Engineer: The target is mRNA interferase: MRRGDVRLTDLEPVRGSKANKRRPAVIVSNDRANETAGRVGRGVVTVVPVTGNIARVFPFQTLLPAELTGLRVDSKAQAEQVRSVTVERVGPLVGRVPPAVLRELDEALRLHLQLQGSRAVADG

The starting binder is: SKVEIVRRFIEEHSGNVSPMMAEKPLRRLEEIERDGAPEEILKKYLRFLGRQLVKSEEDKKAHEKAFKEFLQ

In silico complex, binder last:
Amino acid sequence: MRRGDVRLTDLEPVRGSKANKRRPAVIVSNDRANETAGRVGRGVVTVVPVTGNIARVFPFQTLLPAELTGLRVDSKAQAEQVRSVTVERVGPLVGRVPPAVLRELDEALRLHLQLQGSRAVADG
Amino acid sequence: SKVEIVRRFIEEHSGNVSPMMAEKPLRRLEEIERDGAPEEILKKYLRFLGRQLVKSEEDKKAHEKAFKEFLQ
């Protein structure tokens, strides 16, 4: 599992959820964390939910073209809904966000979380 | 160049729209260029722009022309 993967993910509340309501989500946690969680089979990863409802795309959301990602339909990543999930909730690969689009998603996350650029964060 | 074909389509289709309304497609094209402008990515992006930006029969013909030029 790598940063930029689009995977079917169980985003439902734990109690009484229907397992067949998995939704696509973009993996956005760093690859060292992703590798560790995947290898040990437990822990958390961070995901951004994906929806096919693209009637409006806010500045903190990223358009995911079907042709560029391998998704069935044009979709959007909703950075404002970023969350951690246990690795057991992460299912099969259904797409991949190319680097150009992933950098746009990075900017959407920075905007939503009011983070500065990597230079400002590193200097702290 | 193939990047210029895509840029021209975005600019022609956007017409006299505000820089904010045209900015996102042009910015994404710049990011694709930053990655070395892979032809397969540019082609897929141009196809997507046909769904995103084309609203009239005139726009559709312009997109078809741009796509044919791209494939040459």

Analyst: Every structure and binding outcome here comes from computation rather than experiment.

Engineer: I'm deciding whether to order K44→N, in the binder's helix 3. Is it predicted to bind better or worse than the starting design?

Analyst: Worse; predicted binding drops. A long, positive side chain becomes a short, neutral amide, but neither design has a reliable placement on the target, so contacts can't explain the drop. The starting design remains our template, the best design so far.

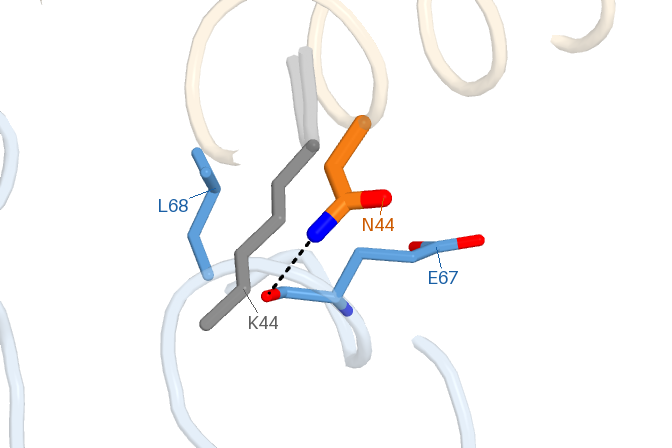
K44→N near target E67 and L68, with the old side chain gray, the new one orange and target residues blue. Only one of the repeated predictions is pictured each time, with dashes for its possible hydrogen bonds; the text counts only contacts that most of the models share.

Engineer: Does D35→G, in helix 2, strengthen predicted binding?

Analyst: No, modelled binding gets weaker. Glycine removes a negative charge and tends to loosen helices. Either could matter, but the binder's position stays uncertain.

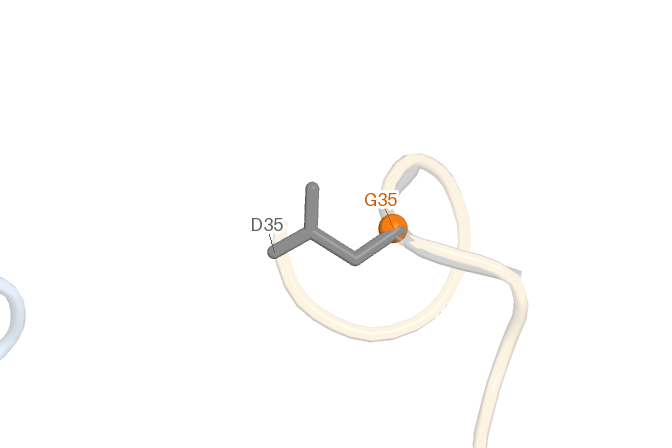
D35→G, with the old binder laid onto the new pose and no target residue close enough to draw.

Engineer: Is R51→K, in helix 3, predicted to improve on the template?

Analyst: No, a predicted step backward. Lysine keeps the charge but lacks arginine's broad hydrogen-bonding group. There is no dependable interface to interpret.

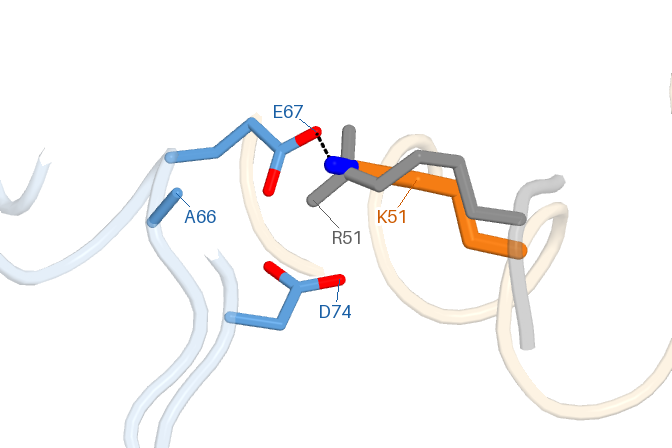
R51→K with target A66, E67 and D74.

Engineer: Should I expect better or worse binding from R51→Y?

Analyst: Worse; computed binding drops. An aromatic ring replaces the charge, and the binder still finds no convincing position.

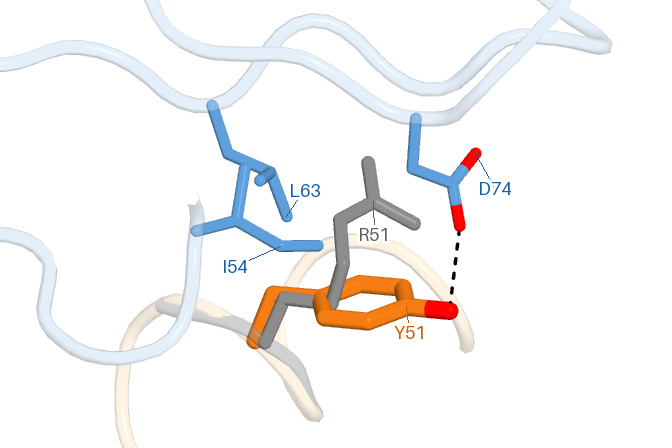
R51→Y with target I54, L63 and D74, the old binder laid onto the new pose.

Engineer: Does R51→L strengthen modelled binding?

Analyst: No, it is predicted to weaken, with the docking again unresolved. Positive, aromatic and aliphatic replacements all lose, which suggests something particular to arginine suits this position.

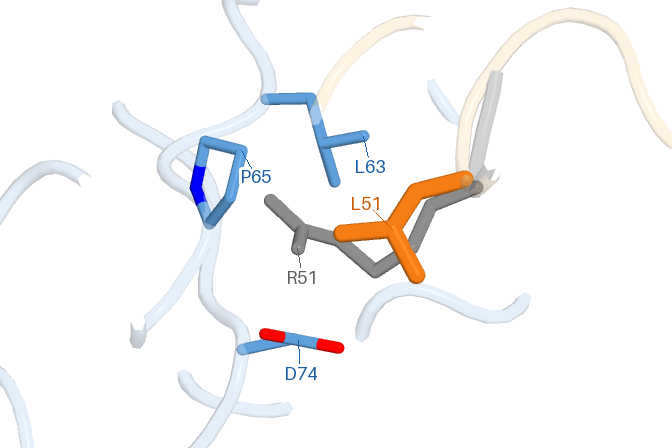
R51→L with target L63, P65 and D74, the old binder laid onto the new pose.

Engineer: Is Y45→L, also in helix 3, an improvement?

Analyst: No, a computed step backward. Leucine is hydrophobic but lacks tyrosine's ring and hydroxyl. Without a trustworthy pose, the cause stays open.

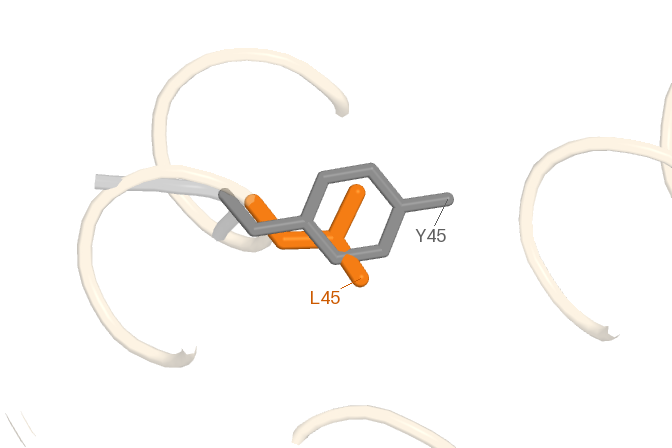
Y45→L, with the old binder laid onto the new pose and no target residue in range.

Engineer: Would its neighbour's substitution, L46→F, give better or worse predicted binding?

Analyst: Better; predicted binding improves, and the binder now takes a credible position. F46 itself makes no consistent contact with the target, so the larger ring may act indirectly, perhaps by bracing the binder's helices. This variant becomes the template.

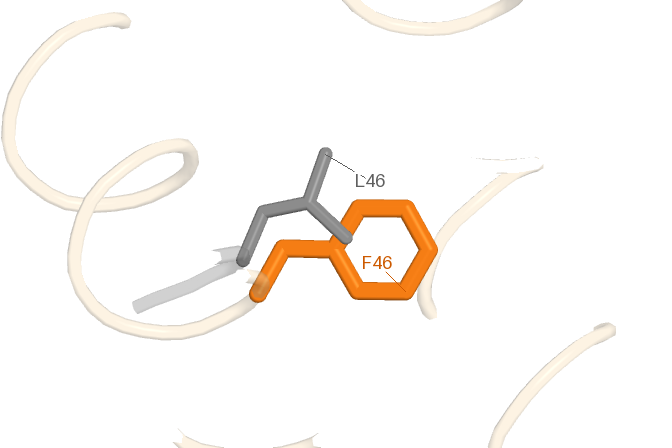
L46→F, with no target residue close enough to draw.

Engineer: Does R27→S, in helix 2, strengthen computed binding?

Analyst: No, predicted binding gets much weaker, and the placement becomes uncertain again. R27 has no persistent target contact in this template, so contacts don't explain the loss. We keep arginine.

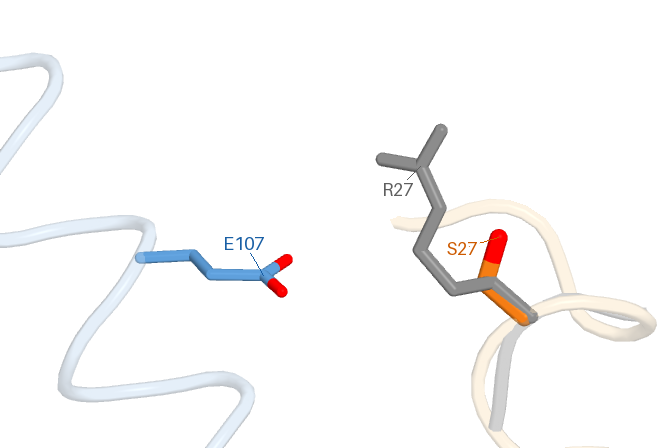
R27→S with target E107, the variant laid onto the earlier design's pose.

Engineer: Is R28→L, next along helix 2, an improvement?

Analyst: Yes, a large predicted improvement. R28 hydrogen-bonds to the backbone of target L63, rests against V101 and forms a salt bridge with E104. Leucine instead nestles against target A100, V101 and E104. Binder R27 now lies against E104 and takes over the salt bridge, although binder E31 also comes near that like charge. Leucine probably suits the nonpolar patch while its neighbour handles the charge. The template now carries L46→F and R28→L.

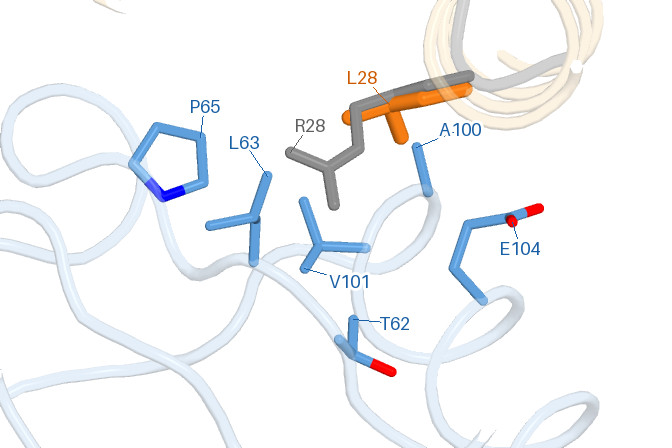
R28→L with target L63, P65, A100, V101 and E104.

Engineer: If I order K24→E, in helix 2, should I expect better or worse binding?

Analyst: Far worse; predicted binding drops sharply. K24 lies against target P59 and hydrogen-bonds to the backbones of P59 and Q61. Glutamate bonds to the L63 backbone instead. Binder M21 gains contact with target L63, while binder K44 loses target L68. Lysine can donate hydrogen bonds to backbone carbonyls and glutamate cannot, so the substitution likely removes an anchor on this loop.

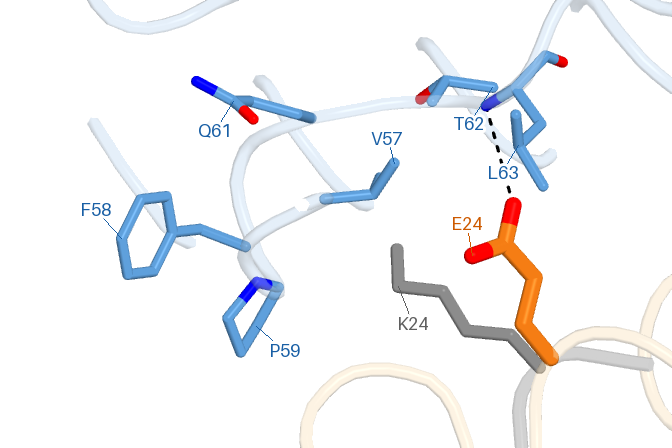
K24→E with target V57, F58, P59, Q61 and L63.

Engineer: Does R34→D, further along helix 2, strengthen predicted binding?

Analyst: No, modelled binding gets weaker. R34 leans on target R103 despite their shared positive charge. Aspartate offers the opposite charge but hardly reaches R103, while binder E31 gains contact with target E104. Removing an apparent repulsion doesn't guarantee a gain.

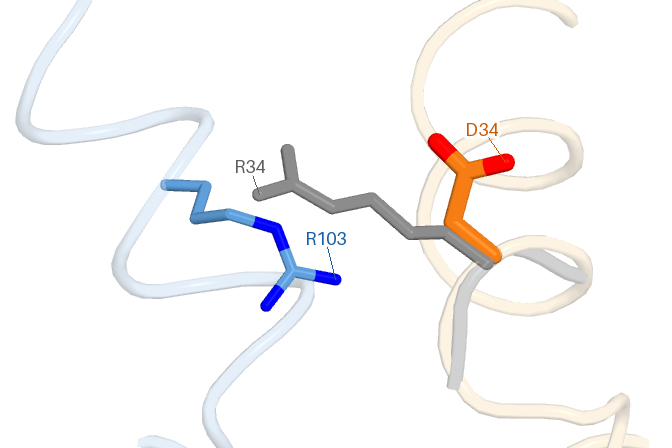
R34→D with target R103.

Engineer: Is R27→N an improvement on the template?

Analyst: No, the prediction is roughly equal. Arginine's packing and salt bridge with target E104 give way to a glancing touch. Binder M21 and E31 gain packing with target L63 and E104 respectively, while binder M20 loses target P59. These shifts may cancel, and the salt bridge appears dispensable. The template keeps R27.

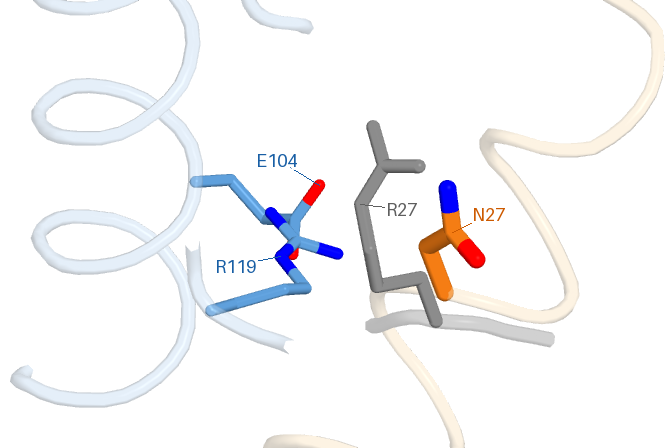
R27→N with target E104 and R119.

Engineer: Is P25→M, in helix 2, expected to bind better or worse?

Analyst: Better; computed binding improves. Proline has no lasting target contact, and methionine only grazes target L63. However, binder M21 now meets L63, and binder K24 adds packing against target V57 and a hydrogen bond to the F58 backbone. Relieving proline's backbone constraint may let these neighbours settle in. P25→M joins the template.

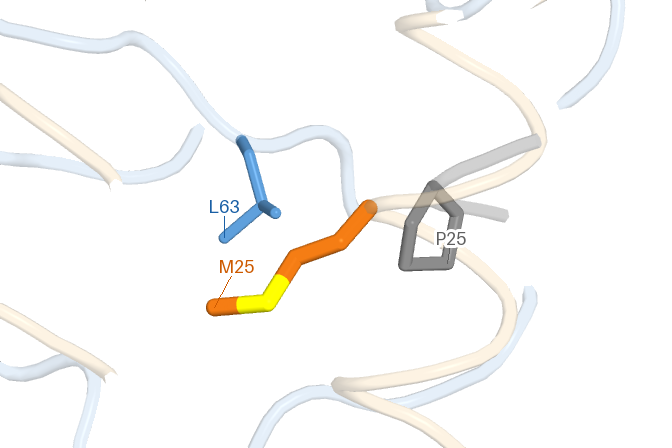
P25→M with target L63.

Engineer: Does F48→Y, in helix 3, strengthen modelled binding?

Analyst: No, predicted binding stays about the same. Phenylalanine sits against target L63, P65 and D74; tyrosine keeps P65 and D74 but loses L63. The added hydroxyl seems to bring no net benefit, so F48 stays.

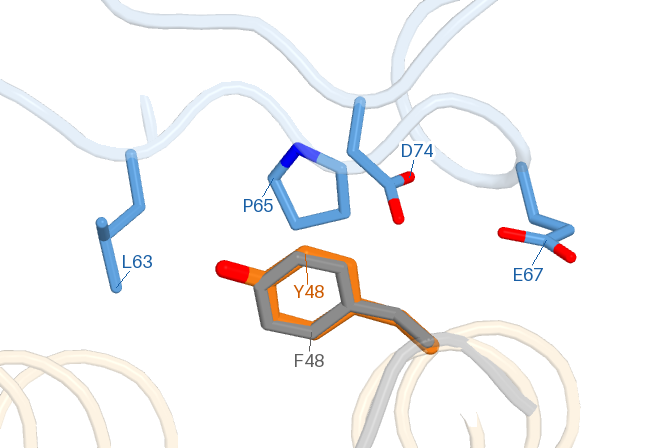
F48→Y with target L63, P65, E67 and D74.

Engineer: Is R34→Y an improvement?

Analyst: No, it is computed to be roughly equal, and R34 stays. Tyrosine removes the like-charge pairing with target R103 but only brushes that residue. Since it gives up packing without penalty, lost packing alone can't explain the aspartate round. Aspartate's charge or poor fit in helices may matter more.

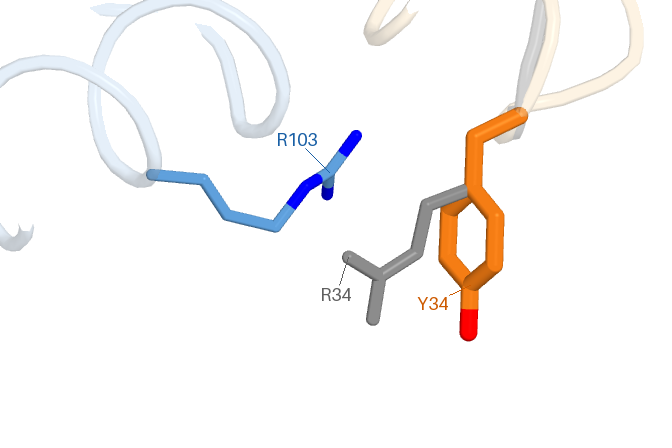
R34→Y with target R103.

Engineer: Would M25→W give better or worse predicted binding?

Analyst: Far worse; predicted binding falls steeply. Tryptophan presses against target L63, which methionine only skims. But binder K24 loses its hydrogen bond to the target's F58 backbone and its packing with P59 and L63. The bulky ring probably crowds the lysine out of place.

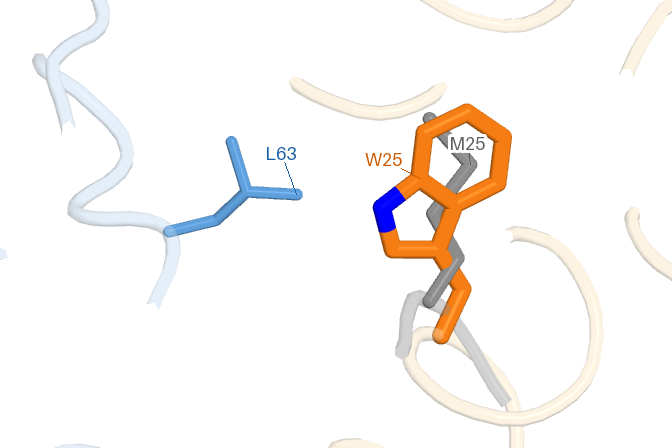
M25→W with target L63.

Engineer: Which design comes out best overall?

Analyst: The one carrying P25→M, R28→L and L46→F. It is predicted to bind far better than the start, with a confidently modelled interface: SKVEIVRRFIEEHSGNVSPMMAEKMLRLLEEIERDGAPEEILKKYFRFLGRQLVKSEEDKKAHEKAFKEFLQ

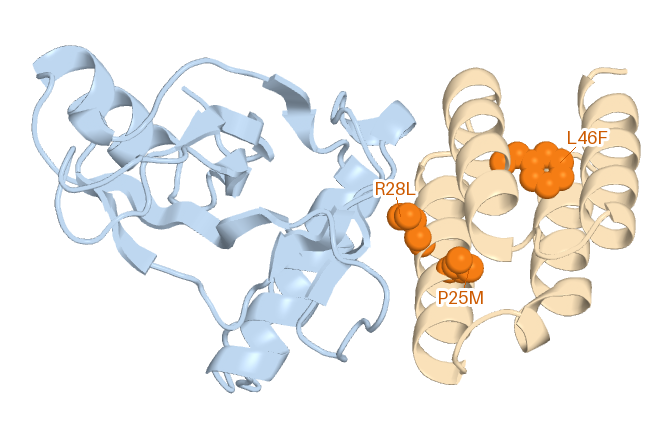
The final complex, with the target pale blue, the binder pale orange and the side chains from P25→M, R28→L and L46→F as orange spheres.

Engineer: What does this target want from a binder?

Analyst: On binder helix 2, the predictions favor lysine at 24, hydrogen-bonding to the backbones of target F58, P59 and Q61. Nearby, binder M20 and M21 cover the target's hydrophobic V57, F58, P59 and L63. Position 28 favors leucine against target P65, A100 and V101. Charged residues border that patch: binder E31 and D35 pair with target R103, and binder R27 with target E104, though asparagine at 27 does about as well.

On helix 3, binder I41, K44 and Y45 cover target L68, and the aromatic rings at 45 and 48 meet target P65. Binder R51 forms salt bridges with target E67 and D74, and binder Q52 hydrogen-bonds to D74. Phenylalanine at binder position 46 and methionine at 25 are favored too, apparently as indirect support.

In the binder, the predictions argue most strongly against glutamate at 24, tryptophan at 25 and serine at 27, and also against aspartate at 34. The replacements tried at D35, K44, Y45 and R51 fare worse as well, though those rounds lack a reliable pose.